# Mutational analysis of a nanobody against a Roadblock/LAMTOR2 domain protein

Target, a Roadblock/LAMTOR2 domain-containing protein from Desulfuromonas: MARVTDFITALSALSGVDGYVLAQSNGQILSHNLTDAVSYLPWAKTLIQRCTLLSAGLNNDPFRGVSFQSAGRFIHLFPIRQYHLVVLQPGGSTNPQLFQHIEALIQETVERG

Starting binder, a 121-residue nanobody: QVQLQESGGGLVQAGGSLRLSCAASRSISTPILTNWYRQPPGMQRELVATITGRGSIVYADSVKGRFTISRDRARNTVYLQMNSLKPEDTGVYYCNAIYASGYGEGAKQYWGQGTQVTVSS

Backbone model:
């Protein structure tokens, strides 16, 4: 509970975060700020699964996340243990390094040590 | 509860250097994140550099290779060394820190008041 709240507070402080969904891989939402949060989950799960397989086949590094542009915005997807994180970033954002900031935050709050 | 104070801004010629400091008035823990933002005249605030509690660092592309963020834990201070300054680096620089909920409350976010950096051509 406290760790999720800490993560969301830090995530929300990063420039370029327009919206997010944090959910378990089974689709149960832990936290979000989107009216259409549920709609992202099925294909986010599929993309994370496919990218995990591709990364393992290419260089045996763990898959950490993927970013793509759709409809004039960026969508960032991250596996965090048993959770899936979706972050929406508006096109023309002042933070083109948002993906890297989220990676660093995940490592700080989830992968201690 | 925590106050962040930026210092080290000023007027400098293009190609010059400045070192900004963000001192926390009181803290017994390392923040989850410390960020440097800047706001150029008439523009939106933009994220320049981030250092995590464990020392992971991210820079904006526009400053990569010229700016260095670092931490002095003994002084509760985060620095931004700015080299090879350009006129487009002009703006108000803000320090921002997020602390974990070790205080029995939810996570806390703090901002400094900002320090002016002006780079003349």
């Amino acid at each position: 509970m406290a760790r999720v709240t800490d993560f969301i507070t830090a995530l929300s402080a990063l420039s370029g975060v327009d919206g997010y969904v944090l959910a378990q891989s089974n689709g149960q939402i832990l936290s979000h700020n989107l009216t259409d949060a549920v709609s992202y989950l099925p294909w986010a799960k599929t993309l994370i699964q496919r990218c995990t397989l591709l990364s393992a086949g290419l260089n045996n590094d763990p898959f950490r996340g993927v970013s793509f542009q759709s409809a004039g915005r960026f969508i960032h997807l991250f596996p965090i243990r048993q959770y899936h994180l979706v972050v929406l970033q508006p096109g023309g954002s002042t933070n083109p390094q948002l993906f890297q900031h989220i990676e660093a935050l995940i490592q700080e709050t989830v992968e201690r040590g | 509860q925590v106050q962040l104070q930026e210092s080290g801004g000023g007027l400098v010629q293009a190609g010059g250097s400045l070192r900004l400091s963000c001192a926390a008035s009181r803290s017994i823990s390392t923040p989850i994140l410390t960020n440097w933002y800047r706001q150029p005249p008439g523009m939106q605030r933009e994220l320049v550099a981030t250092i995590t509690g464990r020392g992971s660092i991210v820079y904006a592309d526009s400053v990569k290779g010229r700016f260095t963020i670092s931490r002095d834990r003994a002084r509760n201070t985060v620095y931004l060394q700015m080299n090879s300054l350009k006129p487009e680096d002009t703006g108000v620089y803000y320090c921002n820190a997020i602390y974990a909920s070790g205080y029995g409350e939810g996570a806390k976010q703090y901002w400094g008041q900002g320090t002016q950096v002006t780079v003349s051509s």

The site comprises helical target residues from T5 to A13 and from Q100 to R112, together with loop residues L14, S15, N95 and Q97. The nanobody engages it through its CDRs and framework. Numbering is sequential along each chain and follows no antibody scheme.

All structures and binding outcomes here are computer predictions, not measurements. Each design is made from, and compared with, the best so far, called the baseline.

## 1. A100->P

For A100->P in CDR3, the prediction is enhanced binding. Alanine only grazes target D6. Proline grazes D6 and R112, while the backbone of binder P31 gains a hydrogen bond to target R112. Since direct contact stays marginal, proline may help by restraining the loop. This design becomes the baseline.

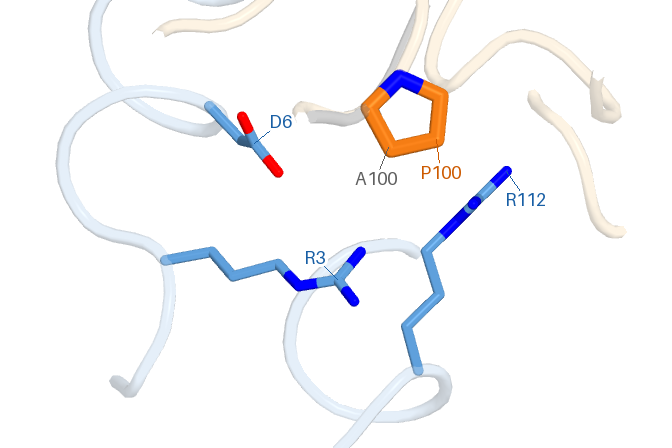
A100->P near target R3, D6 and R112, with the old side chain gray, the new one orange and target residues blue. The close-ups each come from a single predicted structure, whose polar contacts are dashed; the discussion ignores those that don't recur across predictions.

## 2. A107->R

A107->R in CDR3 weakens predicted binding. Alanine packs against target D6 and T9, whereas arginine finds no stable contact, perhaps being too long for the space. Binder K108 gains bonds to target T5 and D6, but binder T30 and P31 lose their backbone hydrogen bonds to target R112, and binder Y37 its bond to target S15. The baseline stands.

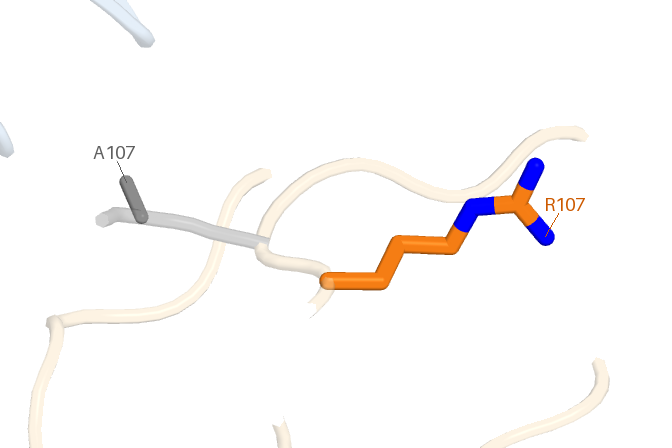
A107->R, with the old binder laid onto the new pose and no target residue close enough to draw.

## 3. R54->K

R54->K in CDR2 makes no appreciable difference to predicted complex formation. Packing shifts from target E111 to E108, while the backbone hydrogen bond to E108 persists. That bond needs no particular side chain, which may explain the tolerance. R54 is retained.

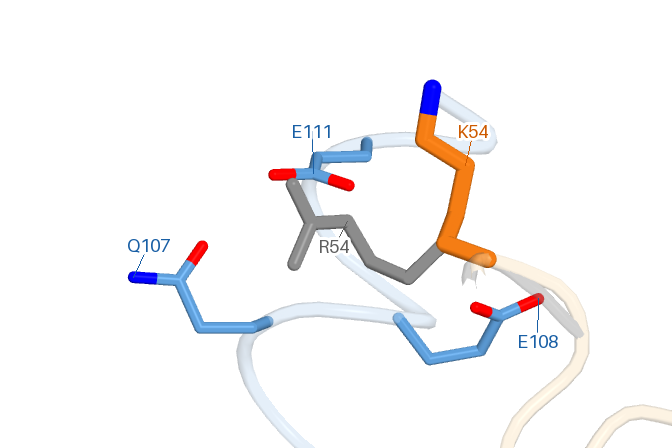
R54->K beside target Q107, E108 and E111.

## 4. T52->K, S101->D and G106->Q

With T52->K in CDR2 and S101->D and G106->Q in CDR3, the variant is expected to bind far less tightly than the baseline. No reliable pose emerges. Previously, binder T52 packs against target A104 and E108, binder S101 hydrogen-bonds to target D6, and binder G106 has no stable contact. Lysine may crowd the helix and aspartate may repel D6, but the effects cannot be separated. All three mutations are discarded.

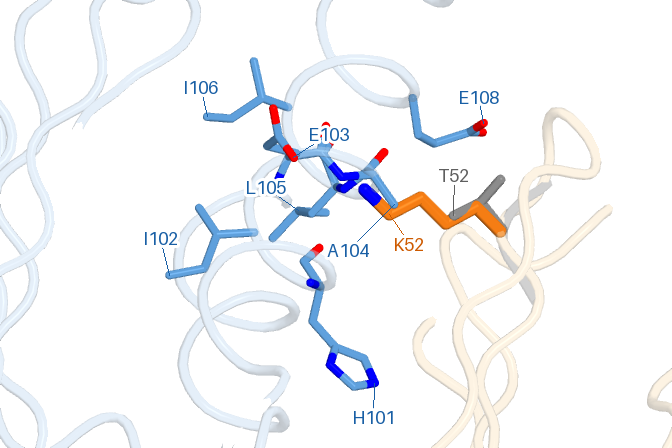
T52->K, with the variant laid onto the earlier pose, near target H101, A104, L105 and E108.

## 5. P100->M

P100->M in CDR3 loosens the predicted hold on the target. Methionine packs against target D6, which proline only grazes, and binder I32 shifts from D6 to target E108. Binder R54 and G102 gain hydrogen bonds, but those from binder T30 and P31 to target R112 disappear. As with alanine, the absence of proline's constraint may let the neighbouring CDR1 settle less favorably. P100 stays.

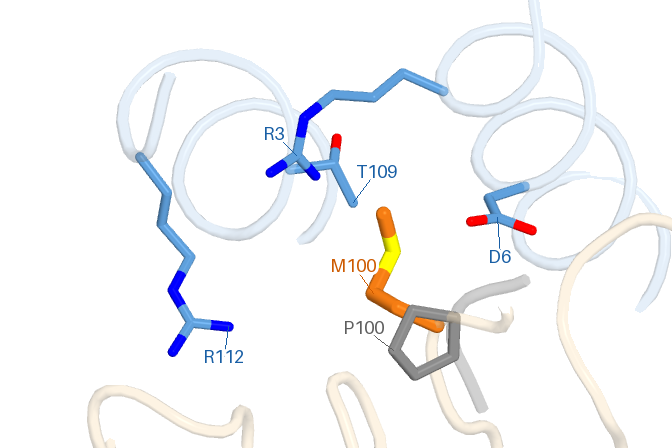
P100->M near target R3, D6, T109 and R112.

## 6. L33->A

The L33->A variant, altered in CDR1, loses heavily on predicted affinity. Leucine packs against target A10, L14 and L105, a hydrophobic patch bridging the two helices. With alanine, the binder cannot be placed confidently. A methyl group presumably cannot fill this patch, which suggests that L33 is an anchor. It is kept.

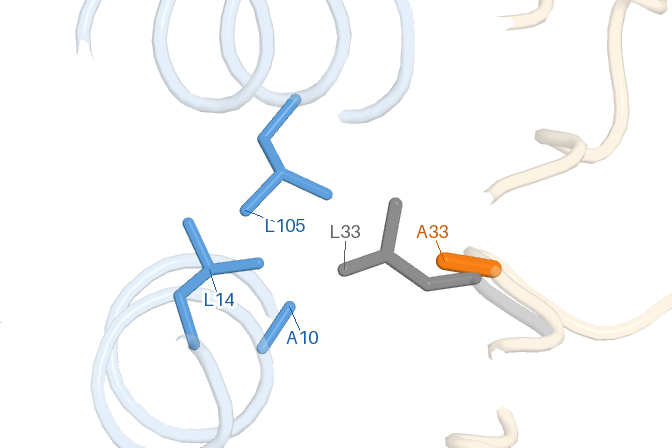
L33->A at target A10, L14 and L105.

## 7. G53->S

For G53->S in CDR2, the prediction is reduced binding. Glycine hydrogen-bonds to target E108 through its backbone. Serine bonds to E108 and R112, and binder T52 also bonds to E108, yet binder T30 and P31 lose their hold on target R112. A side chain here may disturb that arrangement. The baseline is unchanged.

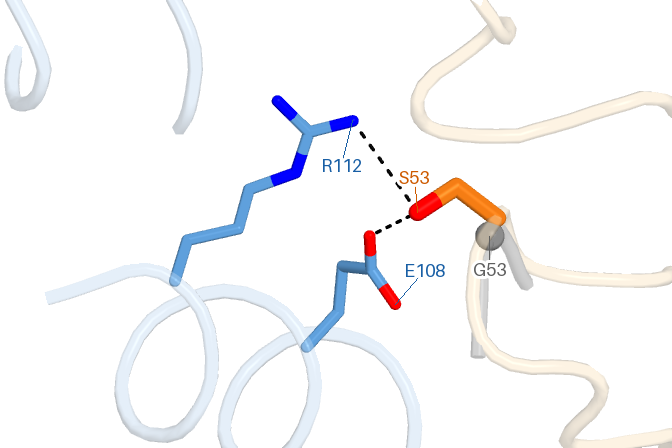
G53->S beside target E108 and R112.

## 8. R54->L

R54->L in CDR2 leaves predicted binding essentially unchanged. Leucine keeps the backbone bond to target E108 and extends packing from E111 to Q107 and E108, while binder S101 gains a hydrogen bond to target R3. Positive charge therefore seems dispensable at this position. The mutation is not adopted.

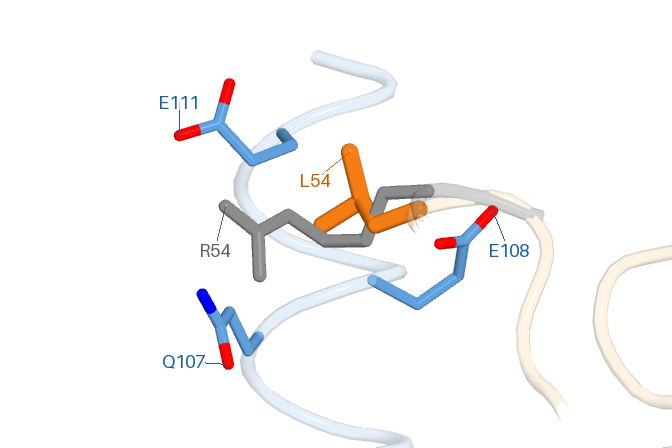
R54->L beside target Q107, E108 and E111.

## 9. I32->F, P100->L and S101->T

Combining I32->F in CDR1 with P100->L and S101->T in CDR3 brings a large loss in predicted complex formation. The original residues all meet target D6, by packing, grazing and hydrogen bonding respectively, and the variant has no dependable pose. Added bulk around D6 or the loss of proline could be responsible, though no mutation is isolated. None is kept.

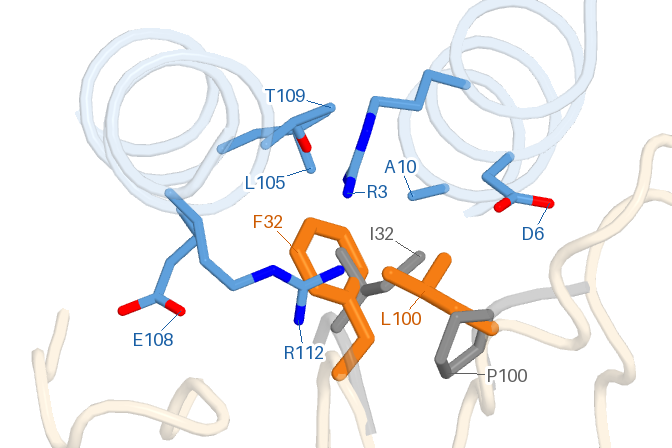
I32->F and P100->L near target D6, A10, L105 and R112.

## 10. S101->G

The S101->G variant, altered in CDR3, is expected to bind about as well as the baseline. Serine bonds to target D6 through side chain and backbone, and glycine preserves only the backbone bond. The hydroxyl apparently adds little. Serine remains in the baseline.

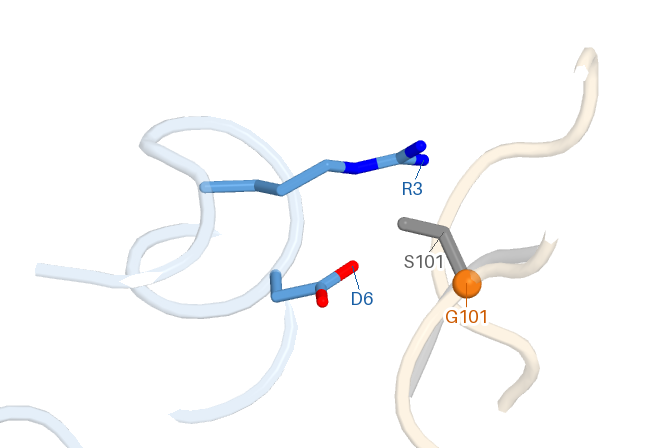
S101->G near target R3 and D6.

## 11. I98->T

I98->T in CDR3 makes the predicted hold on the target firmer. Isoleucine packs against target A10 and A13, threonine against T9 and A10. Binder I32 now reaches target A10, and binder N35 and Q109 gain hydrogen bonds to the backbone of target A13 and T9, respectively. The smaller branched side chain may let the helix sit closer. This design becomes the baseline.

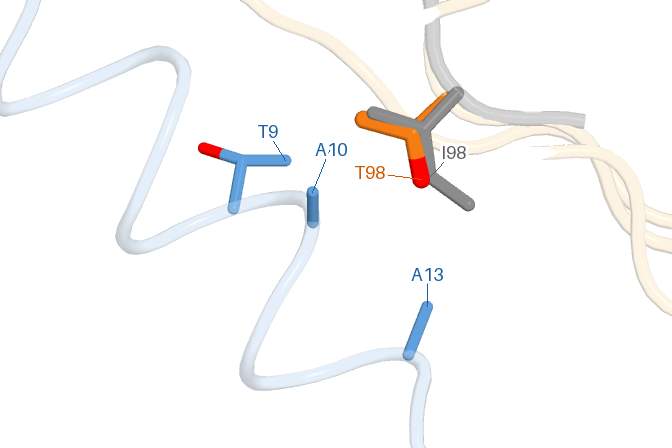
I98->T against target T9, A10 and A13.

## 12. N96->D

The N96->D variant, altered at the base of CDR3, loses on predicted affinity. Either residue only brushes target A13, but binder Q109 loses its hydrogen bonds to target T9 and S12. The neutral amide may support the local geometry in a way that a carboxylate cannot. N96 is retained.

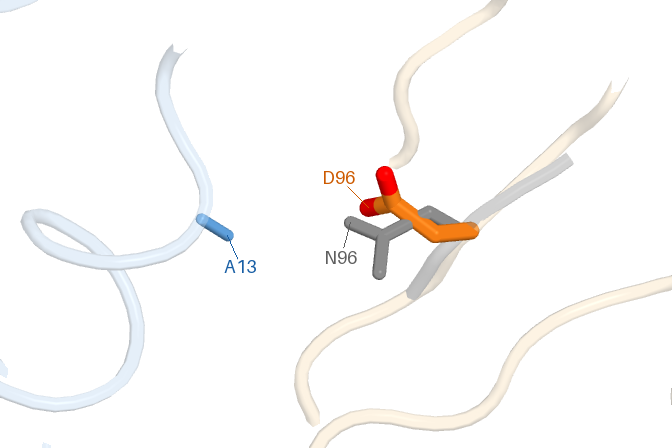
N96->D beside target A13.

## 13. S56->R, Y59->F and S101->A

For S56->R and Y59->F in CDR2 with S101->A in CDR3, the prediction is enhanced binding. Binder S56 only skims target A104, whereas arginine packs against A104 and Q107 and forms a salt bridge with E111. Binder F59, like tyrosine, scarcely meets target Q97. Binder A101 gives up the side-chain bond to target D6 but keeps the backbone bond. Arginine is a plausible contributor, although it is never tested alone. All three mutations enter the baseline.

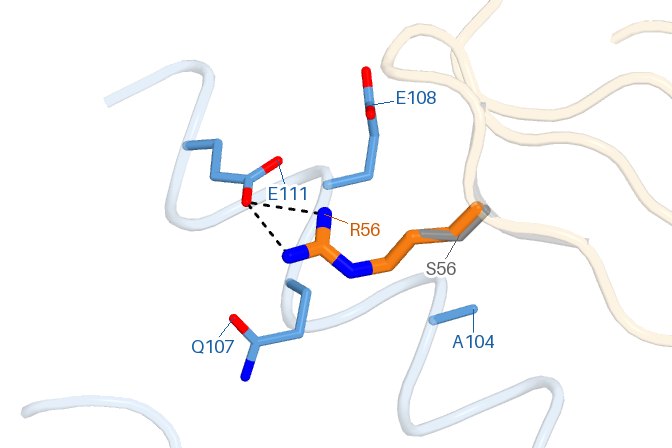
S56->R near target A104, Q107, E108 and E111.

## 14. G53->Y

G53->Y in CDR2 weakens predicted binding. Glycine's backbone bond to target E108 gives way to marginal contact, although binder T52 and R54 gain interactions with E108. As with serine, binder T30 and P31 lose their bonds to target R112. Small and large side chains thus both seem disruptive, and glycine stays.

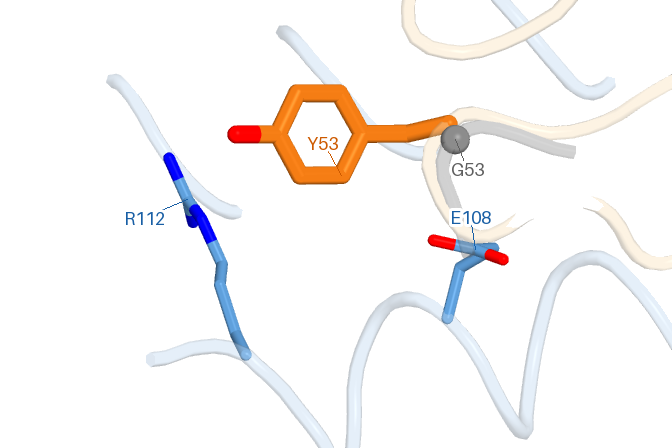
G53->Y beside target E108 and R112.

## 15. N96->M

N96->M in CDR3 causes a large loss in predicted complex formation. Methionine packs against target A13, which asparagine only brushes. Despite new contacts from binder T52, D61 and Q109, binder I32 leaves target A10, binder L33 leaves target L14, and binder N35 loses its bond to target A13. The longer side chain may push the helix away. Together with aspartate, this points to a need for a compact, neutral residue. The baseline stands.

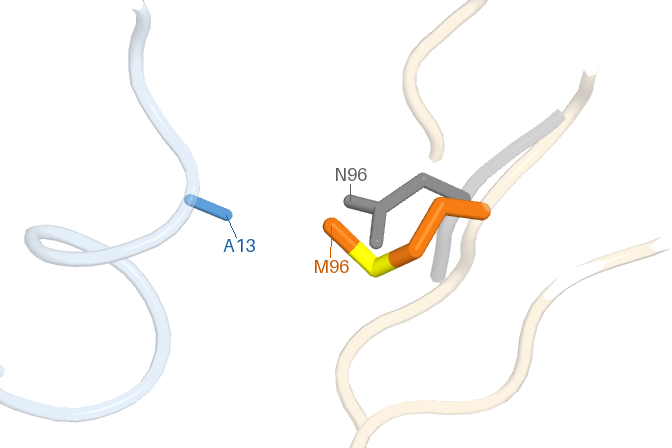
N96->M beside target A13.

## 16. V58->L, T98->S and A101->P

With V58->L in CDR2 and T98->S and A101->P in CDR3, the variant is expected to bind far less tightly. No trustworthy pose is obtained. In the baseline, binder V58 packs against target Q100 and H101, binder T98 against target T9 and A10, and the backbone of binder A101 bonds to target D6. Proline cannot donate a backbone hydrogen bond, but altered packing could equally be responsible. None is carried forward.

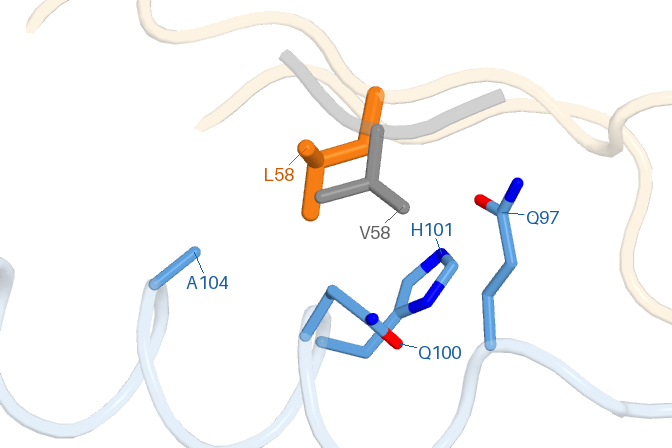
V58->L near target Q97, Q100, H101 and A104.

## The final design

The best design overall is design 13, which carries S56->R, Y59->F, I98->T, A100->P and S101->A. It is predicted to bind far better than the starting nanobody, with a confidently modelled interface.

Final sequence: QVQLQESGGGLVQAGGSLRLSCAASRSISTPILTNWYRQPPGMQRELVATITGRGRIVFADSVKGRFTISRDRARNTVYLQMNSLKPEDTGVYYCNATYPAGYGEGAKQYWGQGTQVTVSS

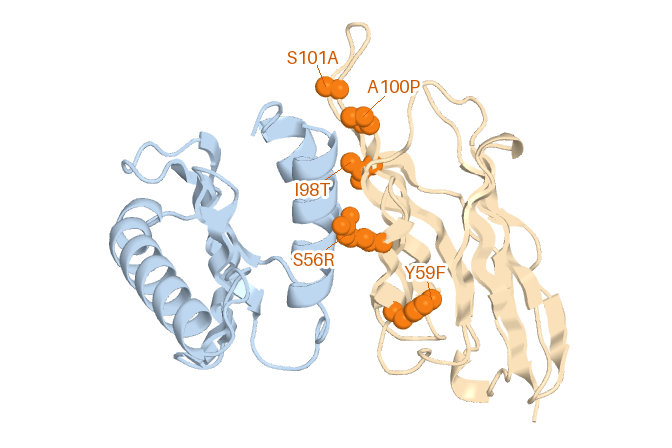
The final complex, with the target pale blue, the binder pale orange and side chains that differ from the start as orange spheres.

## What the target asks of a binder

The predictions favor a hydrophobic anchor, binder L33, on target A10, L14 and L105. Binder Y37, L47, T50 and V58 extend the interface over target S15, Q100 and H101, though none is tested alone.

Along the target's N-terminal helix, they favor compact binder residues: neutral N96, T98 and A107, with proline at 100. Binder position 101 accepts serine, glycine or alanine, each preserving the backbone bond to target D6.

Along the C-terminal helix, they favor binder G53 at target E108 and intact backbone bonds from binder T30 and P31 to target R112. Binder position 54 tolerates arginine, lysine or leucine, and arginine at 56 probably helps by pairing with target E111.

The changes to avoid in the binder are truncating L33, adding a side chain at 53, introducing negative charge or bulk at 96, and placing long side chains at 100 or 107. New contacts offer no predicted benefit when they displace this established network.